# Fitting a minibinder to a head-tail joining protein

A binder at this site has to cover a largely oily helix and the strands beside it while accommodating the charged groups around them. The target is a head-tail joining protein from Roseobacteraceae, and the binder is a 63-residue miniprotein. None of these designs has been made or assayed, so every structure and binding effect here is a prediction.

Target sequence: MTIKALRNVSKVVSRVFGEPAIRIRFDDASELPVRVIFQESFSDMDANGVAIGERQPTAWIQTSAGIDTRDLLQISGVNYRILSTEPDGYGLLRLDLGED

Starting binder: SLSARVSLRRRGGTAELRLEAREGDRIYVRVLPPPEERVPKNLAKALEEIRRNLLREMEKENQ

Modelled complex:
């Protein structure tokens, strides 16, 4: 059944489209290398330059990485808090991030 | 008759990575939103690597 095959390919997708990041464990501050597919945030502005909306940074990590919502995720030198997680059903976990 | 197809296309300013697994008349599709800012240096080669890996996984399921 090809559903398993589609799930099992997630590791290659993360390797190909992902970038290196650092998981900082909440309990002992140890740093573990991980790979994430990362989409940066941006702010929309009105005609007066006032922020009218913001998209939160989003990352996808392999579910098997075992990340805890209390961990920090450092991407390109910026620490992010994990606000929520959402499995995609195919071996990736979506992380909604906030700046720490 | 197994085949795999992987493609990347833009829809309304966002990229979509489409993975297609075909088994005879059955087609299974998965769509992922890869990061637009970090595209591999050789995209065609990267997509082919994913395609080959997907096909290999499908072949394992049929053994």
């Amino acid at each position: 059944m090809t559903i398993k095959a589609l799930r099992n390919v997630s590791k290659v997708v993360s390797r190909v489209f992902g970038e290196p990041a650092i998981r900082i464990r909440f309990d002992d501050a140890s740093e573990l290398p991980v790979r994430v597919i990362f989409q940066e945030s941006f702010s929309d502005m009105d005609a007066n330059g006032v922020a009218i909306g913001e998209r939160q940074p989003t990352a996808w990590i392999q579910t098997s990485a075992g990340i805890d919502t209390r961990d920090l995720l450092q991407i390109s030198g910026v620490n992010y808090r994990i606000l929520s997680t959402e499995p995609d059903g195919y071996g990736l976990l979506r992380l909604d991030l906030g700046e720490d | 008759s197994l085949s795999a197809r992987v493609s990347l296309r833009r829809r309304g300013g966002t990229a979509e990575l489409r993975l297609e697994a075909r088994e005879g008349d059955r087609i299974y599709v998965r769509v992922l939103p890869p990061p637009e800012e970090r595209v591999p240096k050789n995209l065609a080669k990267a997509l082919e690597e994913i395609r080959r890996n997907l096909l290999r996984e499908m072949e394992k399921e049929n053994q």

Each variant is built from and compared with the template, the best design so far. Substitutions are always in the binder, and the residues they contact belong to the target.

## 1. Arg30His and Val31Glu

Binder Arg30 forms a salt bridge with target Asp88 and hydrogen bonds to Ser10 and the backbones of Leu6 and Tyr90, while Val31 has no steady partner. What happens with histidine at 30 and glutamate at 31?

The result is a predicted gain, and this variant becomes the template. His30 lies against Leu6 and Tyr90 and hydrogen-bonds to Asp88, while Glu31 has no steady contact. A compact polar ring may suit this partly oily spot, though neither substitution is tested alone.

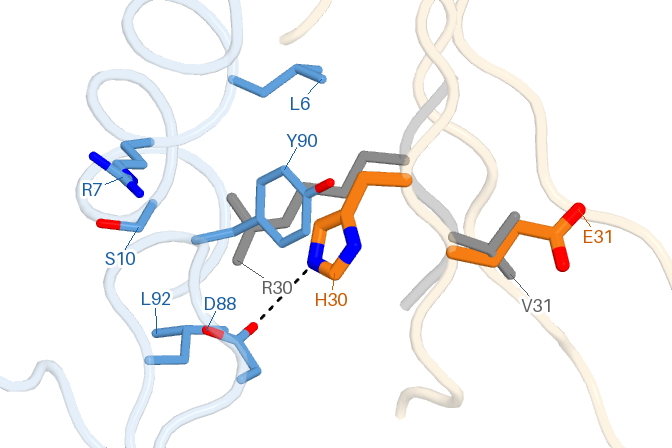
Arg30His and Val31Glu near target Leu6, Asp88 and Tyr90, with old side chains in gray, new ones in orange and target residues in blue. The close-ups each come from a single predicted structure, whose polar contacts are dashed; the text goes by what most predictions agree on, which may be fewer bonds.

## 2. Leu32Tyr and Pro34Ile

On the same strand, Leu32 only grazes target Val13, Ile37 and Leu92, and Pro34 rests on Phe17. How do tyrosine and isoleucine compare?

They bring a predicted gain, and both are kept. Tyr32 settles against Val13 and Leu92, and Ile34 reaches Ile37 as well as Phe17. Together they probably cover this nonpolar surface more fully.

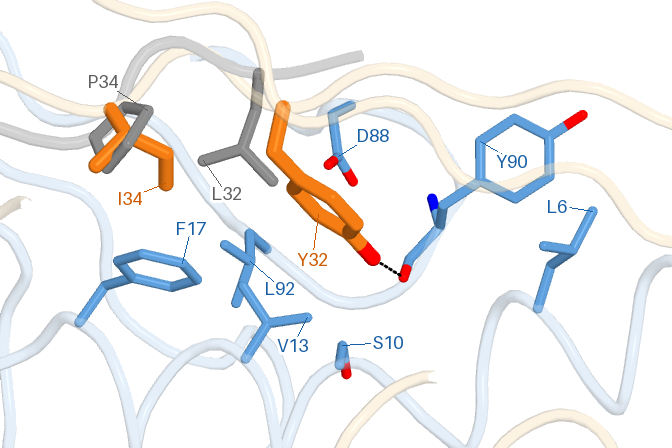
Leu32Tyr and Pro34Ile beside target Val13, Phe17 and Leu92.

## 3. Glu61Gln

Near the end of the binder's helix, Glu61 lies against target Met1 and Lys4. What does removing its charge do?

Predicted binding is about the same, so the template stays. Gln61 touches the same residues, which suggests that the charge is dispensable.

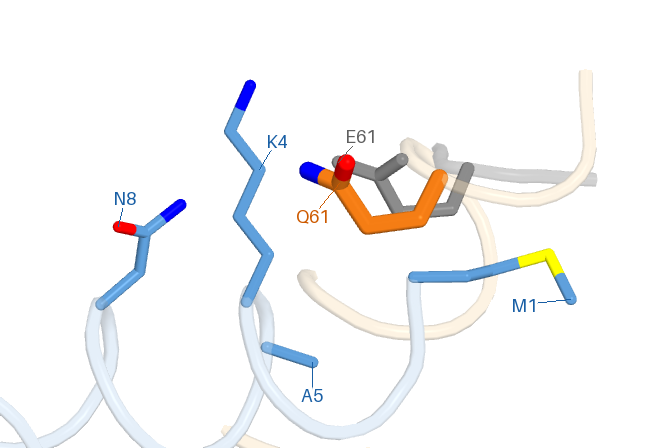
Glu61Gln beside target Met1 and Lys4.

## 4. Pro40Glu and Leu54Ala

Loop residue Pro40 touches target Phe17, and helical Leu54 sits on Ala5, Leu6 and Val9. What follows from glutamate and alanine here?

A large predicted loss follows, and the pair is dropped. Glu40 finds no steady partner, and Ala54 only brushes Met1 and Val9. A carboxylate may be unwelcome near Phe17, but this variant cannot separate the two effects.

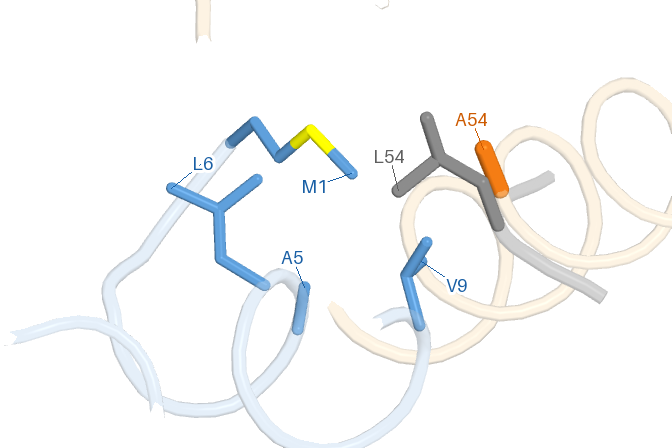
Leu54Ala facing target Ala5, Leu6 and Val9.

## 5. Leu19Tyr and Glu57Arg

Leu19, on a strand, touches target Leu6, while helical Glu57 lies on Ala5 and hydrogen-bonds to Asn8. How does the binder fare with tyrosine and arginine?

It takes a predicted loss, and neither is kept. Tyr19 adds contacts with Val9 and Val13, while Arg57 stays against Ala5 and Asn8 without the hydrogen bond. The tyrosine may crowd the interface, or arginine may suit this lysine- and arginine-bearing target helix poorly.

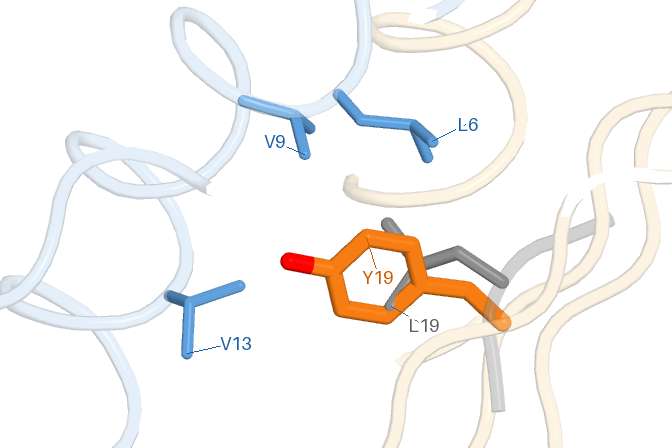
Leu19Tyr near target Leu6, Val9 and Val13.

## 6. Glu49Asp and Leu54Ala

Helical Glu49 forms a salt bridge with target Arg15, and Leu54 covers Ala5, Leu6 and Val9. What if both are shortened?

The prediction hardly moves, and the template stands. Asp49 loses the bridge and Ala54 only skims Val9, but binder Leu19 now reaches Val9, perhaps compensating. Since alanine is tolerated here, Glu40 becomes the likelier cause of the loss in variant 4.

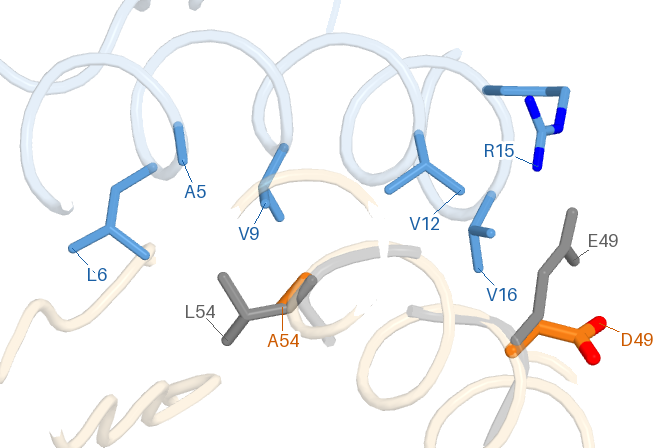
Leu54Ala and Glu49Asp along the target helix at Val9, Val12 and Arg15.

## 7. Tyr32Arg and Arg38Tyr

Tyr32 touches target Val13 and Leu92. Loop residue Arg38 hydrogen-bonds to the backbones of Phe17 and Gly18 and lies against Glu19, close to the like charge of Arg35. What does exchanging the two side chains do?

It causes a large predicted loss and is discarded. Arg32 bridges to Asp88 but leaves Val13, and binder His30 loses its hydrogen bond to Asp88. Tyr38 bonds to Glu19 and the Phe38 backbone instead. These new bonds apparently cannot replace the nonpolar cover on Val13 and arginine's hold on the end of the target helix.

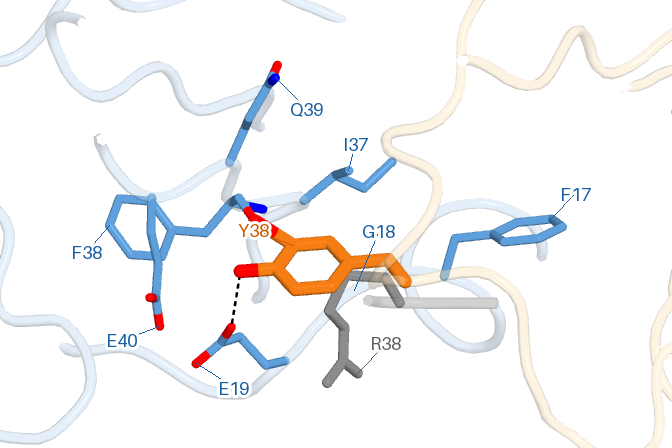
Arg38Tyr among target Phe17, Gly18, Glu19 and Phe38.

## 8. Thr14Asn and Glu57Gln

Strand residue Thr14 has only a glancing contact with target Gln39, and Glu57 hydrogen-bonds to Asn8. What difference do two amides make?

There is little predicted change, and neither is adopted. Asn14 gains a hydrogen bond to Gln39, while Gln57 loses the one to Asn8. The effects may cancel, or both may be small.

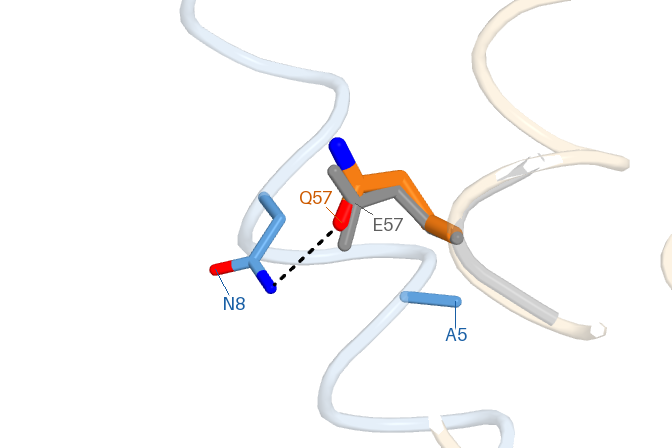
Glu57Gln next to target Ala5 and Asn8.

## 9. Asn53His

Asn53, in the binder's helix, rests on target Val12. How does histidine do there?

This single substitution yields a predicted gain and joins the template. His53 still touches Val12, and binder Pro35 picks up Trp60. The ring may cover the valine better, although the contacts do not clearly explain the improvement.

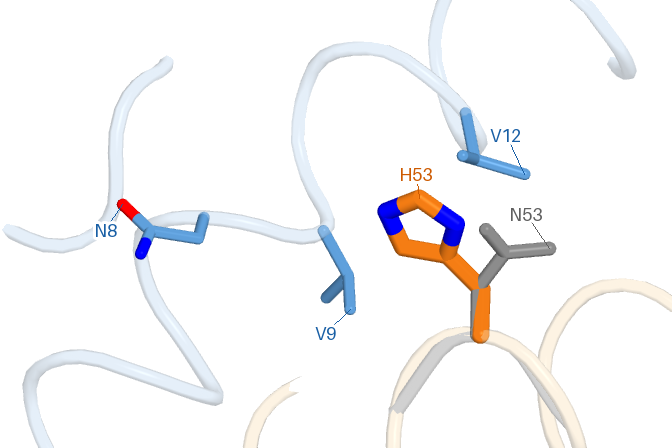
Asn53His near target Asn8, Val9 and Val12.

## 10. His30Leu and Arg38Tyr

His30 hydrogen-bonds to target Asp88 and touches Tyr90, while Arg38 bonds to the Phe17 and Gly18 backbones. What comes of leucine and tyrosine in their places?

The predicted loss is large, and the template is retained. No reliable binding pose emerges, so new contacts cannot be assigned. Leucine cannot hydrogen-bond to Asp88, and Arg38Tyr has now appeared in two large losses, so either could be responsible.

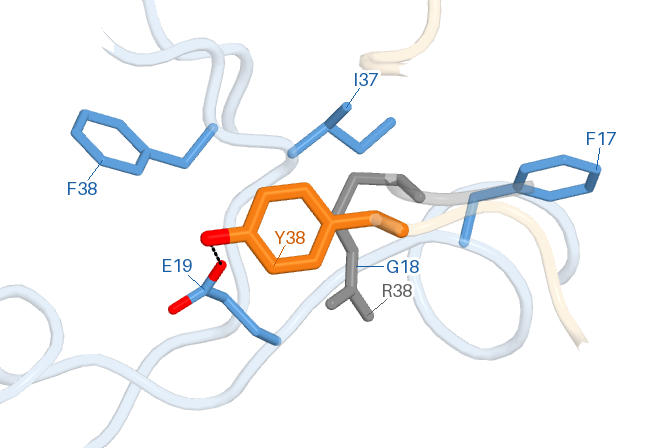
Arg38Tyr with target Phe17, Gly18 and Glu19.

## 11. Tyr28Phe and Leu54His

Strand residue Tyr28 touches target Thr2 and Ile3, and Leu54 lies across Ala5, Leu6 and Val9. What is the effect of phenylalanine and histidine?

Both are set aside after a large predicted loss. Phe28 shifts to Met1, and His54 keeps only Val9. A polar ring may fit this oily patch badly, though the missing tyrosine hydroxyl could also matter.

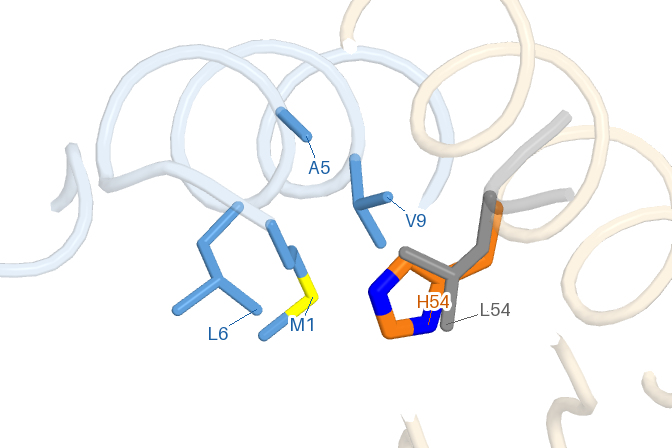
Leu54His opposite target Ala5, Leu6 and Val9.

## 12. Leu17Lys and Glu61Tyr

Leu17, on a strand, meets target Val13 and Phe17. Glu61 touches Met1 and Lys4 and hydrogen-bonds to the Thr2 and Ala5 backbones. How do lysine and tyrosine perform?

They produce a large predicted loss and are not kept. The model cannot place this binder with confidence. Burying lysine's charge against nonpolar residues is plausibly costly, and tyrosine may disturb the backbone bonds at the start of the target helix.

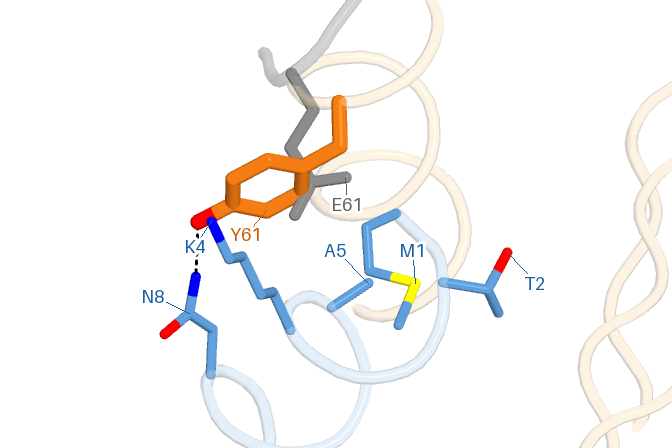
Glu61Tyr by target Met1, Thr2, Lys4 and Ala5.

## 13. Leu17Phe and Ala46Ile

Leu17 sits against target Val13 and Phe17, and helical Ala46 just reaches Val16. What happens when both become larger nonpolar residues?

Predicted binding suffers a large loss, leaving the template in place. Binder Phe17 keeps leucine's partners and Ile46 presses on Val16, but binder Tyr28 loses Ile3, Pro35 loses Ile37, and Tyr32 loses its bond to the Tyr90 backbone. The added bulk may push the binder out of position.

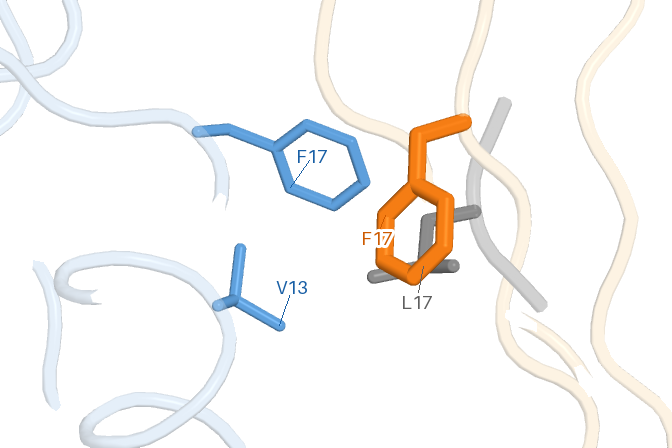
Leu17Phe against target Val13 and Phe17.

## 14. Pro40Tyr and Ala46Gly

Pro40 rests on target Phe17, and Ala46 is only just in contact with Val16. What do tyrosine and glycine bring?

They bring a predicted gain, and this variant becomes the template. Both only graze Val16, so their own contacts explain little. Elsewhere, binder Leu43 picks up Phe17 and Ile50 moves from Phe17 to Val13, suggesting that the helix seats differently.

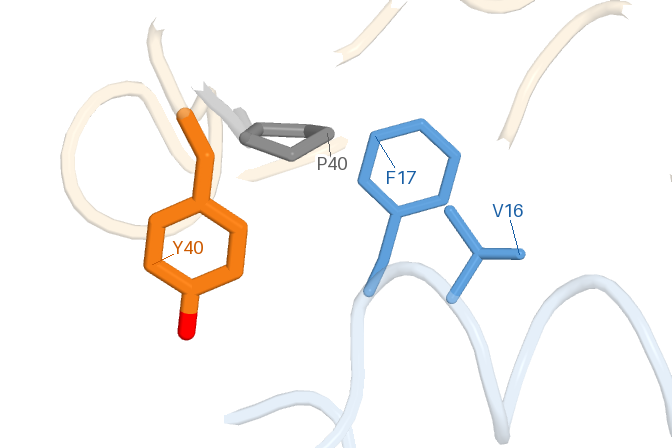
Pro40Tyr near target Val16 and Phe17.

## 15. Glu23Ala and Leu54Gly

Strand residue Glu23 hydrogen-bonds to target Thr2, and Leu54 contacts Ala5, Leu6 and Val9. How does the design respond to alanine and glycine?

It shows a large predicted loss, so both are dropped. Ala23 has no steady partner, and Gly54 scarcely meets Val9. Alanine was tolerated at 54, but glycine removes still more surface and may loosen the helix. The lost Thr2 bond may contribute too.

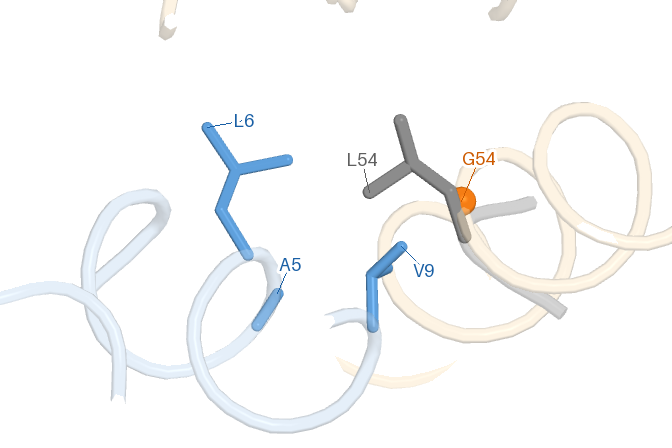
Leu54Gly across from target Ala5, Leu6 and Val9.

## 16. Ile50Gly and Glu61Arg

Helical Ile50 spans target Val12, Val13 and Val16, and Glu61 bonds to the Thr2 and Ala5 backbones. Where do glycine and arginine leave the design?

They leave it with a large predicted loss, and the template holds. Gly50 hardly reaches Val9 and Val12, while Arg61 touches Met1, Lys4 and Ala5 without the backbone bonds. Uncovering the valines and putting a positive charge beside Lys4 are both plausible costs.

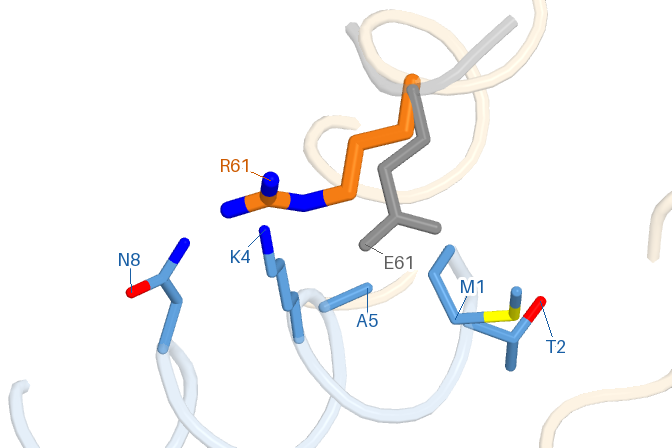
Glu61Arg alongside target Met1, Thr2, Lys4 and Ala5.

## 17. Pro35Thr and Arg38Leu

Pro35, at the end of a strand, lies on target Ile37, Gln39 and Trp60. Arg38 bonds to the Phe17 and Gly18 backbones and forms a salt bridge with Glu19. What results from threonine and leucine?

A large predicted loss results, and neither is carried forward. The binder's placement becomes uncertain. Leucine can make none of arginine's polar bonds, and threonine may loosen a segment that proline holds rigid.

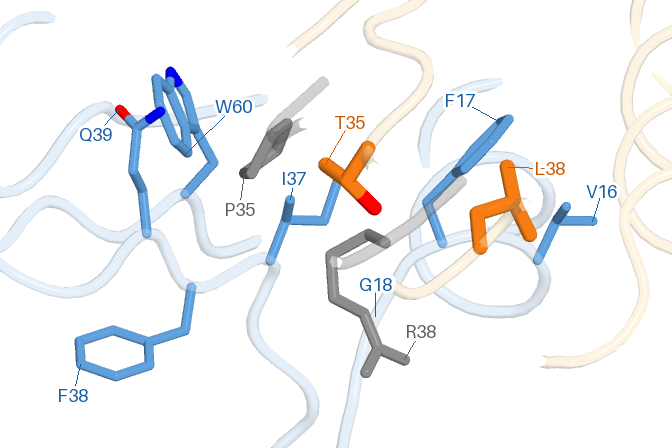
Pro35Thr and Arg38Leu, laid onto the template's pose, near target Phe17, Gly18, Ile37 and Trp60.

## 18. Glu49Gln

Glu49 touches target Val12 and pairs with Arg15. What does a neutral amide do here?

The prediction is essentially level, so glutamate stays. Gln49 only brushes Val12, Arg15 and Val16. As in variant 6, the salt bridge appears to add little, perhaps because water competes for it.

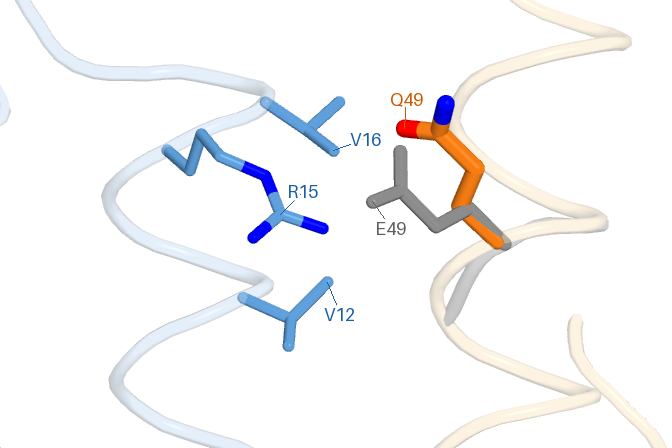
Glu49Gln near target Val12, Arg15 and Val16.

## 19. Ala21Tyr

Strand residue Ala21 lightly touches target Thr2 and Leu6. What happens with tyrosine there?

This substitution alone gives a large predicted loss and is discarded. Tyr21 reaches Met1, but binder Leu19 loses Leu6, Tyr28 loses Thr2 and Leu54 loses Ala5. The ring probably wedges the surfaces apart.

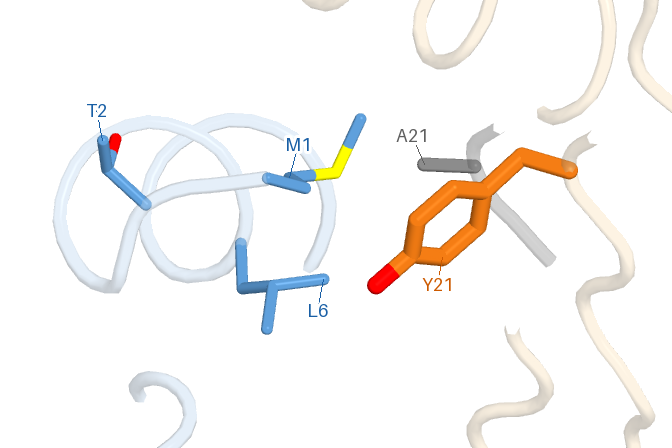
Ala21Tyr beside target Met1, Thr2 and Leu6.

## The resulting design

The best design is variant 14, which carries Arg30His, Val31Glu, Leu32Tyr, Pro34Ile, Pro40Tyr, Ala46Gly and Asn53His. It shows a large predicted gain over the start, and its interface is modelled with confidence.

Final binder: SLSARVSLRRRGGTAELRLEAREGDRIYVHEYPIPEERVYKNLAKGLEEIRRHLLREMEKENQ

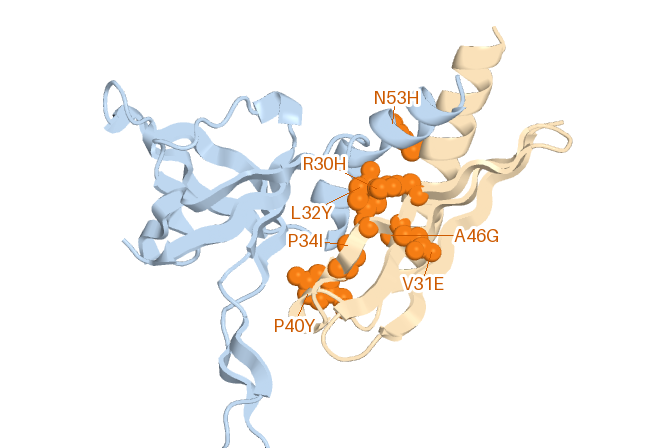
The final complex, with the target in pale blue, the binder in pale orange and side chains that differ from the start as orange spheres.

## What this target wants

The predictions favor nonpolar cover along the target helix from Leu6 to Phe17, supplied by binder Leu17, Leu19, Ile34, Leu43, Leu47, Ile50 and Leu54, although position 54 can tolerate alanine. They also favor His53 over target Val12, Tyr32 against Val13 and Leu92, and Pro35 on Ile37 and Trp60.

The preferred polar groups are binder His30 near target Asp88 and Tyr90, Arg38 at the end of the target helix, and glutamate or glutamine at 61 near its start. The salt bridge to target Arg15 appears optional.

The clearest thing to avoid is a bulky ring at binder position 21. Evidence from paired substitutions also argues against replacing Arg38, charge or extra bulk at 17, bulk at 46, glutamate at 40, arginine at 32, 57 or 61, glycine at 50, and glycine or histidine at 54.